Student: The target is a DUF1805 domain-containing protein from an unclassified Sporosarcina. Its site spans helices, strands and loops rich in charged residues.

Target sequence: MIDLKAIDIEGHIFFSALFELPKTTLIYVGNNKGYIMCSTLDIGQLNEKLEDSNVIAGIAVEVKTVDQLLEASLEAITYEAEELGIKKGMIGREALLKMV

Starting antibody Fv, numbered sequentially along each chain: VH: QVQLVQSGAEVKKPGSSVKVSCKVSGGTFKGFLYNWVRQAPGQGLEWMGRIYVSKGKANYAQKFQGRVTITADESTSTAYMELSSLRSEDTAVYYCARGSRFSNEEIWGQGTMVTVSS VL: DIQMTQSPSSLSASVGDRVTITCQASQDVYTNVNWYQHKPGKAPNLLISDASKLQTGVPSRFSGSGSGTHFTFTISSLQPEDIATYYCQHDEYHRPVTFGQGTKLEIK

A model of the two together, with the target as the first chain:
Amino acid sequence: MIDLKAIDIEGHIFFSALFELPKTTLIYVGNNKGYIMCSTLDIGQLNEKLEDSNVIAGIAVEVKTVDQLLEASLEAITYEAEELGIKKGMIGREALLKMV
Amino acid sequence: QVQLVQSGAEVKKPGSSVKVSCKVSGGTFKGFLYNWVRQAPGQGLEWMGRIYVSKGKANYAQKFQGRVTITADESTSTAYMELSSLRSEDTAVYYCARGSRFSNEEIWGQGTMVTVSS
Amino acid sequence: DIQMTQSPSSLSASVGDRVTITCQASQDVYTNVNWYQHKPGKAPNLLISDASKLQTGVPSRFSGSGSGTHFTFTISSLQPEDIATYYCQHDEYHRPVTFGQGTKLEIK
Repeated sequence: MIDLKAIDIEGHIFFSALFELPKTTLIYVGNNKGYIMCSTLDIGQLNEKLEDSNVIAGIAVEVKTVDQLLEASLEAITYEAEELGIKKGMIGREALLKMV
Repeated sequence: QVQLVQSGAEVKKPGSSVKVSCKVSGGTFKGFLYNWVRQAPGQGLEWMGRIYVSKGKANYAQKFQGRVTITADESTSTAYMELSSLRSEDTAVYYCARGSRFSNEEIWGQGTMVTVSS
Repeated sequence: DIQMTQSPSSLSASVGDRVTITCQASQDVYTNVNWYQHKPGKAPNLLISDASKLQTGVPSRFSGSGSGTHFTFTISSLQPEDIATYYCQHDEYHRPVTFGQGTKLEIK
């Protein structure tokens, strides 16, 4: 199943994507500036690709819904996300509001 | 297997500078951050600064701002820490450590003894 | 500036005892606190990351907990090889890293 929506957070528009596969769920919320996502992959496998990408991103783990992602603590953040004031451990909703 | 190999022990006079190297072997250099930590005799651990190799940026503890410079050479997979205007209280073991934003794995060098004496 | 206030500064305990060390951050640091073991002549050894995550190869008698400003490190059953100095550390990557002053652990 694929579910694509526009969502409003404090008057700011973000886009969510939820992709359900037989044994995994992929979840994204973002805008033209950056995003937060869930990952069922080992975060360490993303190390070099995310660090080199210059992307504003945060990652949470073990979430199954968009609402859970918005309330989850981010387990990893990119260098560029941190420059915006996003912090490791920040909840996803708060991190998205730093991208406006 | 990734190893961080530091340069050998040094004896320096007050007012001079020291530059300690930290070479990464058996693994990737770029895409990581490199911390410098020291311990003076009888003292606790003290963070000096770090460099984000892919970003070419370093930050420093307030105490060392203006005296420490941390750099990286991608061609030799080596990080450097230079401390200037040395004083006797800078006598310590200096460590480098590799970390990541995306894993909790951390790898330490063997340490470099720097002795500052007149 | 984040200050990490560690307690106690030294501790004597017997083999088999439960040992508890605490750390207070001067500001909310979420779960961004690490715990290190440091033995003379060796590099510091990361035991616990992100308040509670046990590092690979670290015995399960070591544990950590906490969030915000108050953090606890526990050895459930002290072993002779656990003689060391233990440090808490705050690390939020854009801020200067801060160690607590350390806790020297000795066997009675």

Tutor: All structures and outcomes here are computed, not measured, so real binding may differ.

Student: What affinity change is expected from heavy-chain Y to F at position 52 and K to S at position 55?

Tutor: A large decrease. Both original residues lie against target Y79, and the lysine also bonds to E51, N54 and E80. The variant cannot be placed reliably, so blaming those lost bonds is an inference.

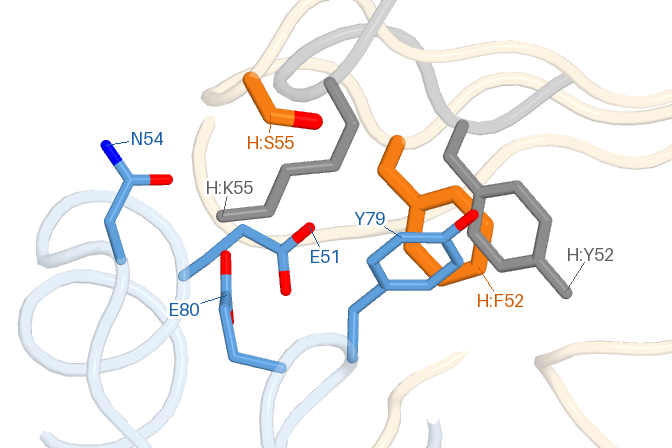
Heavy-chain K to S at position 55 and Y to F at position 52 (old gray, new orange) with target E51, N54, Y79 and E80 (blue). In every panel, a dashed line is a polar contact in that particular model; some don't hold up in repeat predictions, and the text doesn't count them.

Student: Would heavy-chain F to L at position 32 and R to L at position 101 beat the reference, our best design so far?

Tutor: Probably not; they'd be even. Heavy-chain L101 gives up salt bridges to target E51 and E82 but keeps Y79, while L32 leaves target N47. New packing by light-chain Y93 may compensate.

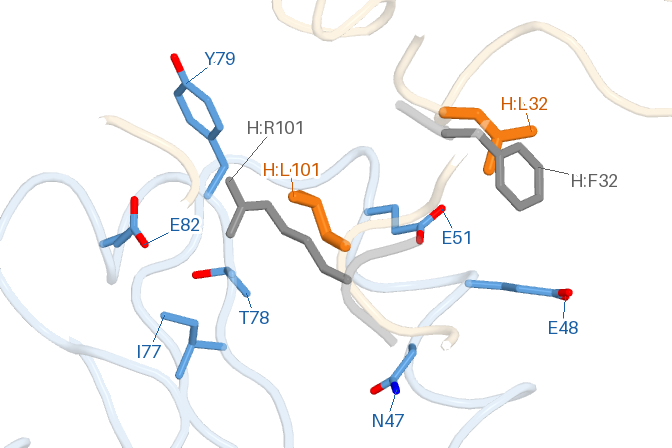
Heavy-chain R to L at position 101 and F to L at position 32, with target N47, E51, Y79 and E82.

Student: Is predicted binding lower or higher after heavy-chain R to Q at position 101 and light-chain Y to E at position 93?

Tutor: Lower. Glutamine loses the same bridges and, unlike leucine, only grazes target Y79. The glutamate's backbone bonds to target E82, but their charges may repel.

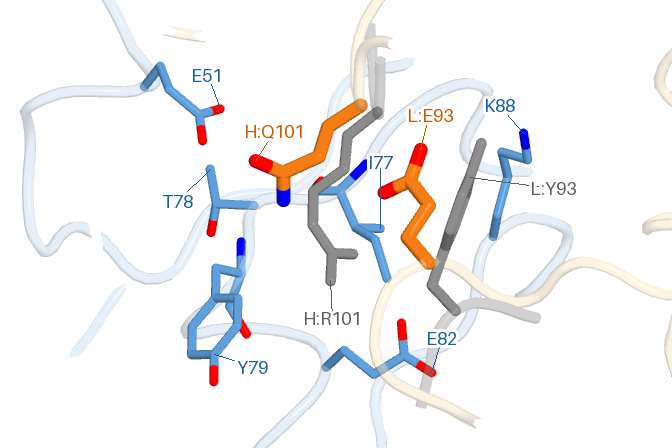
Heavy-chain R to Q at position 101 and light-chain Y to E at position 93, with target E51, Y79 and E82.

Student: Would heavy-chain K to W at position 55 and light-chain Y to W at position 30 be expected to raise or lower binding?

Tutor: Lower it sharply, most likely. No dependable pose emerges. Tryptophan cannot replace the lysine's salt bridge, and may fit poorly where the tyrosine meets target K87, G89 and M90.

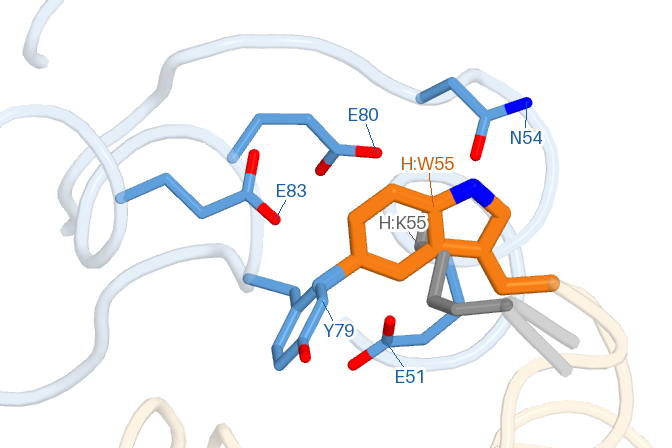
Heavy-chain K to W at position 55, with target Y79 and E80.

Student: Is the variant with heavy-chain S to D at position 100 and light-chain R to L at position 95 expected to keep, gain or lose binding?

Tutor: Likely keep it. Aspartate trades a hydrogen bond to target N47 for packing, while leucine removes a positive charge near target K87. These effects may cancel.

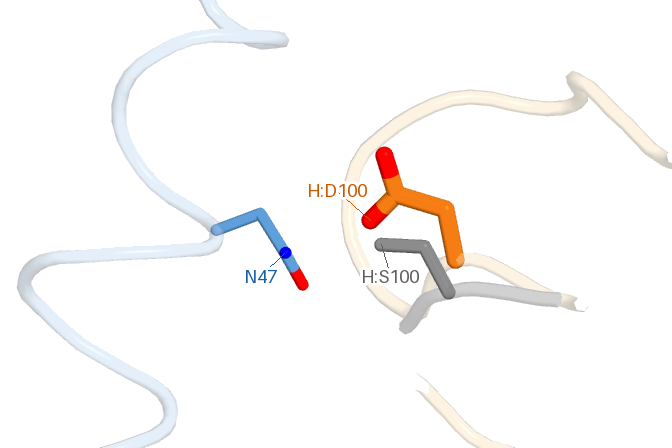
Heavy-chain S to D at position 100, with target N47.

Student: What is expected of affinity after heavy-chain K to Y at position 57 and S to Y at position 100?

Tutor: A steep drop. The lysine's salt bridge to target E83 becomes impossible, and tyrosine may crowd target N47, though the modelled placement is too uncertain to tell.

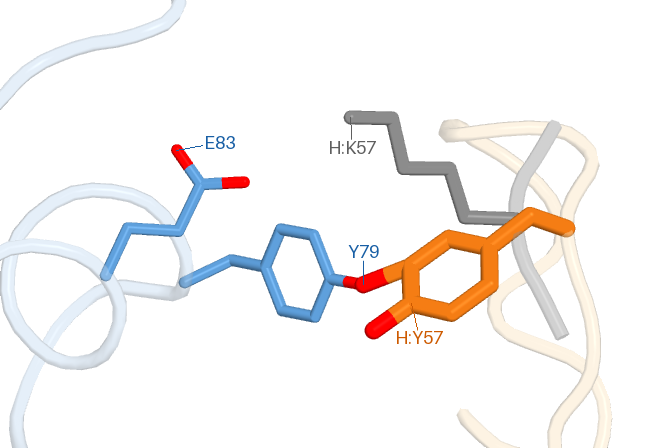
Heavy-chain K to Y at position 57, with target Y79 and E83.

Student: Would heavy-chain G to N at position 31, S to D at position 54 and S to K at position 100 outdo the reference?

Tutor: Probably not; it would fall short. The originals hydrogen-bond to target N47 and D52. Aspartate might repel D52, but without a trustworthy pose the cause stays open.

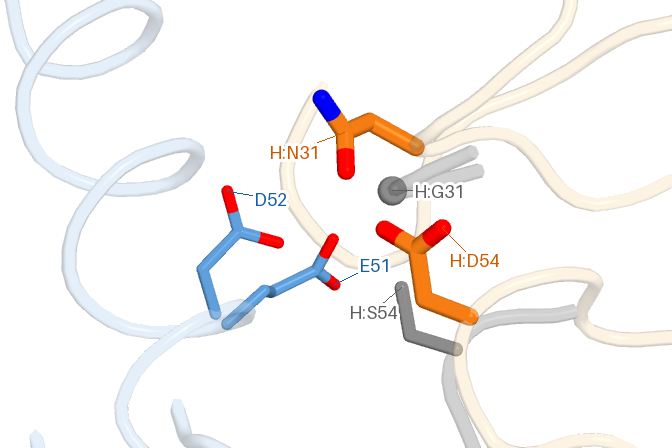
Heavy-chain G to N at position 31 and S to D at position 54, with target E51 and D52.

Student: Is computed binding lower or higher with heavy-chain G to L at position 31 and light-chain Y to P at position 93?

Tutor: Essentially the same. Leucine rests on target E48 and D52, and proline on E82, perhaps offsetting lost hydrogen bonds to target N47 and D52.

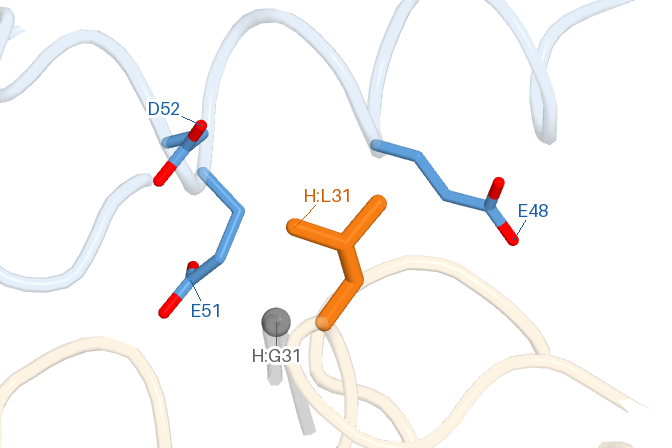
Heavy-chain G to L at position 31, with target E48 and D52.

Student: Are light-chain T to V at position 31 and Y to H at position 93 predicted to raise or lower binding?

Tutor: Raise it, most likely, making this the reference. Neither original engages much. Now histidine's backbone bonds to target E82, valine brushes G89, and light-chain D50 settles against target K88, suggesting a closer fit.

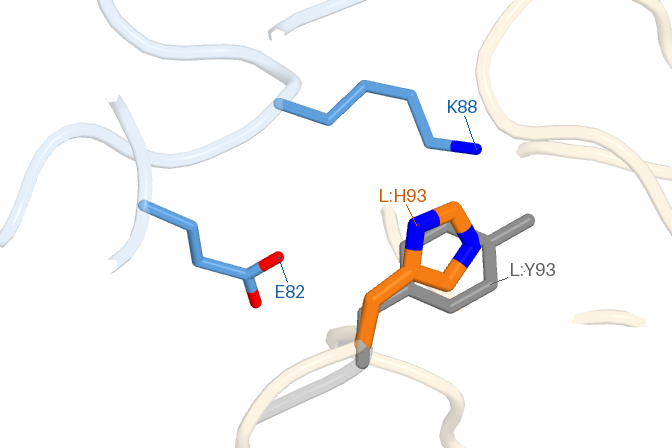
Light-chain Y to H at position 93, with target E82 and K88.

Student: With heavy-chain G to N at position 31 and R to K at position 101, plus light-chain Y to E at position 30, is the variant predicted to keep, gain or lose binding?

Tutor: Likely lose some. The shorter lysine bridges to target E82 but no longer E51, and glutamate lacks tyrosine's contact with target M90. Asparagine's added packing on E51 apparently cannot compensate.

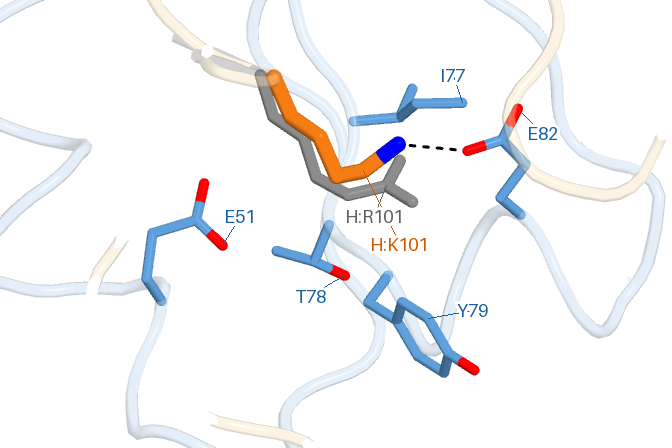
Heavy-chain R to K at position 101, with target E51 and E82.

Student: What affinity change is predicted for heavy-chain G to N at position 31 and R to L at position 101, with light-chain H to T at position 94?

Tutor: A large increase, and all three carry forward. Leucine lies against target E51 and Y79 without arginine's bridges, and heavy-chain Y52 gains a hydrogen bond to E51. The smaller threonine preserves histidine's bonds to target E82, while asparagine makes only glancing contacts. No single change can take the credit.

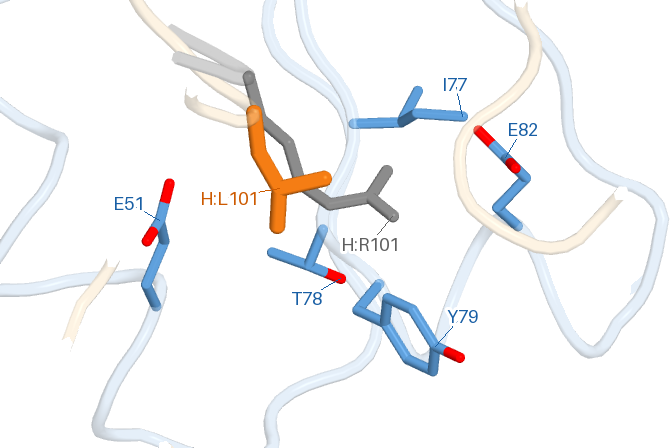
Heavy-chain R to L at position 101, with target E51, Y79 and E82.

Student: If built, would a variant with heavy-chain N to G at position 31 and light-chain R to K at position 95 beat the reference?

Tutor: Probably not; it is expected to be weaker. Lysine leaves a positive charge beside target K87, and heavy-chain Y52 loses target E51. Asparagine may help indirectly, but its effect isn't isolated.

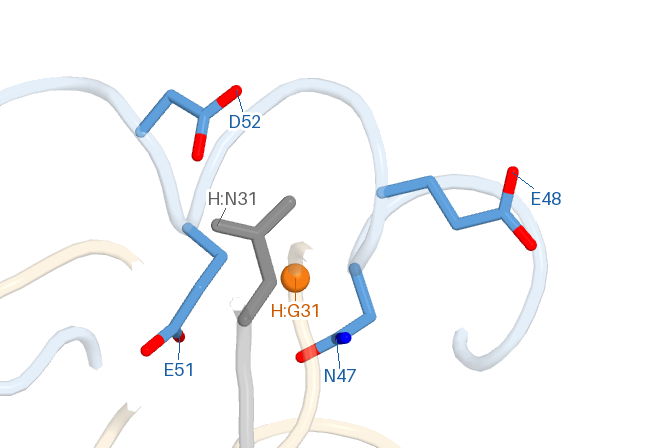
Heavy-chain N to G at position 31, with target N47 and E51.

Student: Is modelled binding lower or higher after heavy-chain Y to R at position 52, with light-chain Y to M at position 30 and T to N at position 94?

Tutor: Lower. Arginine bridges to target E51 and E80, but heavy-chain K55 loses its own E80 bridge, suggesting competition. Methionine drops tyrosine's hydrogen bond to target E94, and asparagine loses packing on target E83.

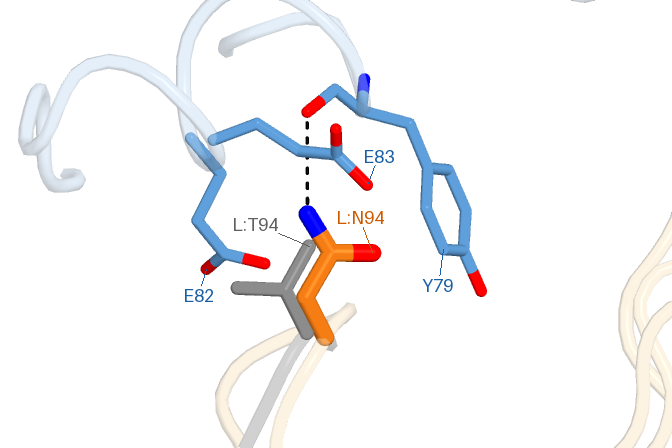
Light-chain T to N at position 94, with target Y79, E82 and E83.

Student: Would heavy-chain T to S at position 28 and L to F at position 33 be expected to raise or lower binding?

Tutor: Lower it, most likely. Neither position holds the target before or after, so direct contacts don't explain it. Heavy-chain Y52 and F102 lose contacts with target E51, possibly through a loop shift.

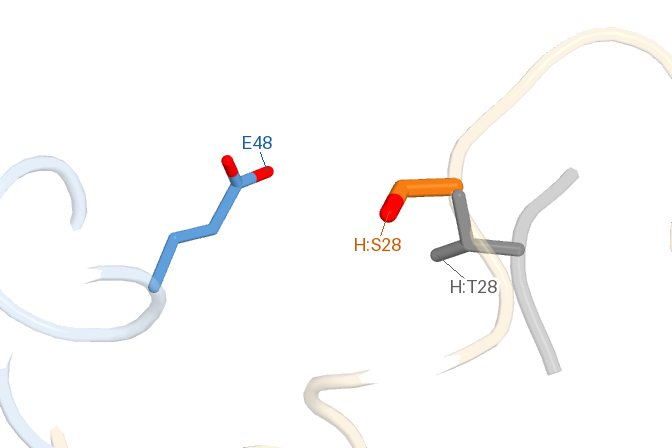
Heavy-chain T to S at position 28, with target E48.

Student: Is the variant with heavy-chain S to G at position 103 and light-chain T to E at position 94 expected to keep, gain or lose binding?

Tutor: Likely lose a lot. Glutamate forfeits threonine's hydrogen bonds and puts negative charge against target E82 and E83. Glycine merely skims target K88 and may loosen its own loop.

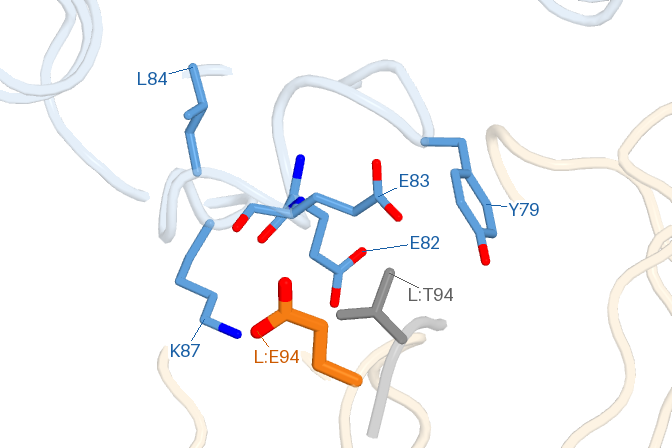
Light-chain T to E at position 94, with target E82 and E83.

Student: What affinity change is expected from light-chain Y to H at position 30 and K to Y at position 53?

Tutor: A large decrease. Histidine keeps target K87 but misses M90 and E94, perhaps for lack of reach. Replacing the lysine removes a salt bridge to target E75.

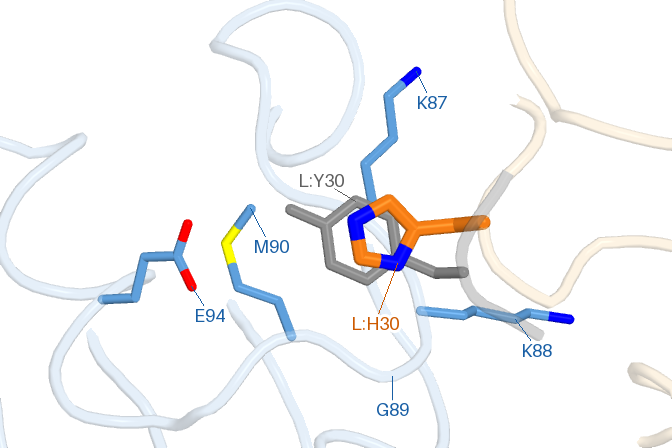
Light-chain Y to H at position 30, with target K87, M90 and E94.

Student: Would heavy-chain F to Y at position 32 and S to F at position 100, with light-chain T to I at position 94, beat the reference?

Tutor: Probably not; it would fall far short. Isoleucine packs like threonine but has no hydroxyl for target E82. The new phenylalanine leans on target N47, the new tyrosine stays peripheral, and heavy-chain Y52 loses target E51.

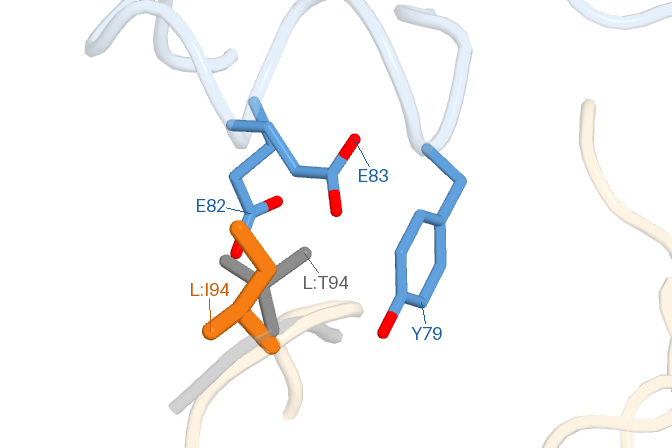
Light-chain T to I at position 94, with target Y79, E82 and E83.

Student: Is predicted binding lower or higher after heavy-chain G to N at position 56 and S to K at position 100?

Tutor: Higher, so both are kept. Where serine hardly reaches target E51, lysine forms a salt bridge, while heavy-chain Y52 shifts to E51's backbone. Asparagine makes no lasting contact. The bridge plausibly helps, though this lysine also appears in an earlier variant predicted to be weaker, so context seems to matter.

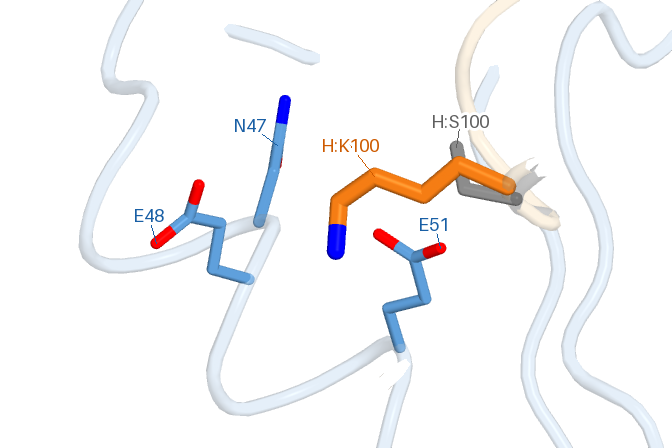
Heavy-chain S to K at position 100, with target N47, E48 and E51.

Student: Which design is best overall?

Tutor: That last variant, predicted to bind far better than the start: VH: QVQLVQSGAEVKKPGSSVKVSCKVSGGTFKNFLYNWVRQAPGQGLEWMGRIYVSKNKANYAQKFQGRVTITADESTSTAYMELSSLRSEDTAVYYCARGKLFSNEEIWGQGTMVTVSS VL: DIQMTQSPSSLSASVGDRVTITCQASQDVYVNVNWYQHKPGKAPNLLISDASKLQTGVPSRFSGSGSGTHFTFTISSLQPEDIATYYCQHDEHTRPVTFGQGTKLEIK

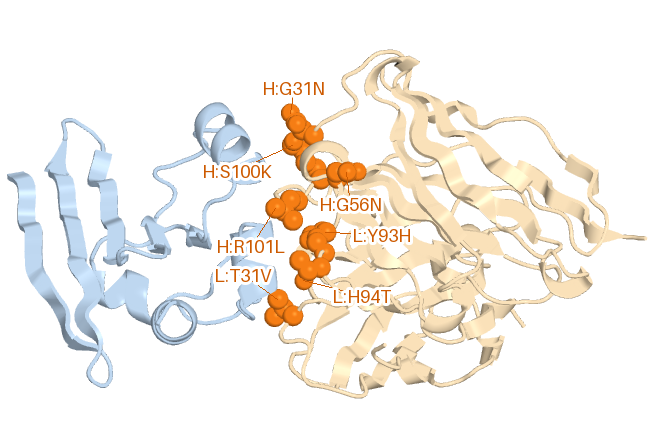
The final complex, with the target pale blue, the binder pale orange and side chains differing from the start as orange spheres.

Student: What does this target want from a binder?

Tutor: The predictions favor heavy-chain lysines at 55, 57 and 100, facing target E80, E83 and E51. They also favor aromatic or aliphatic packing: heavy-chain Y52 and L101 on target Y79, and heavy-chain F102 against target L50 and A76 through T78.

On the light chain, they favor Y30 reaching target M90 and E94, D50 and K53 pairing with target K88 and E75, and a small, hydroxyl-bearing T94 at target E82. Heavy-chain N31 and N56 and light-chain V31 and H93 accompany gains, though their separate contributions are unknown.

Changes always come in groups here, so the cautions are inferences: avoid replacing heavy-chain K55 or K57 or light-chain Y30 or K53, putting bulky aromatics at heavy-chain position 100, or adding acids beside target D52, E82 and E83.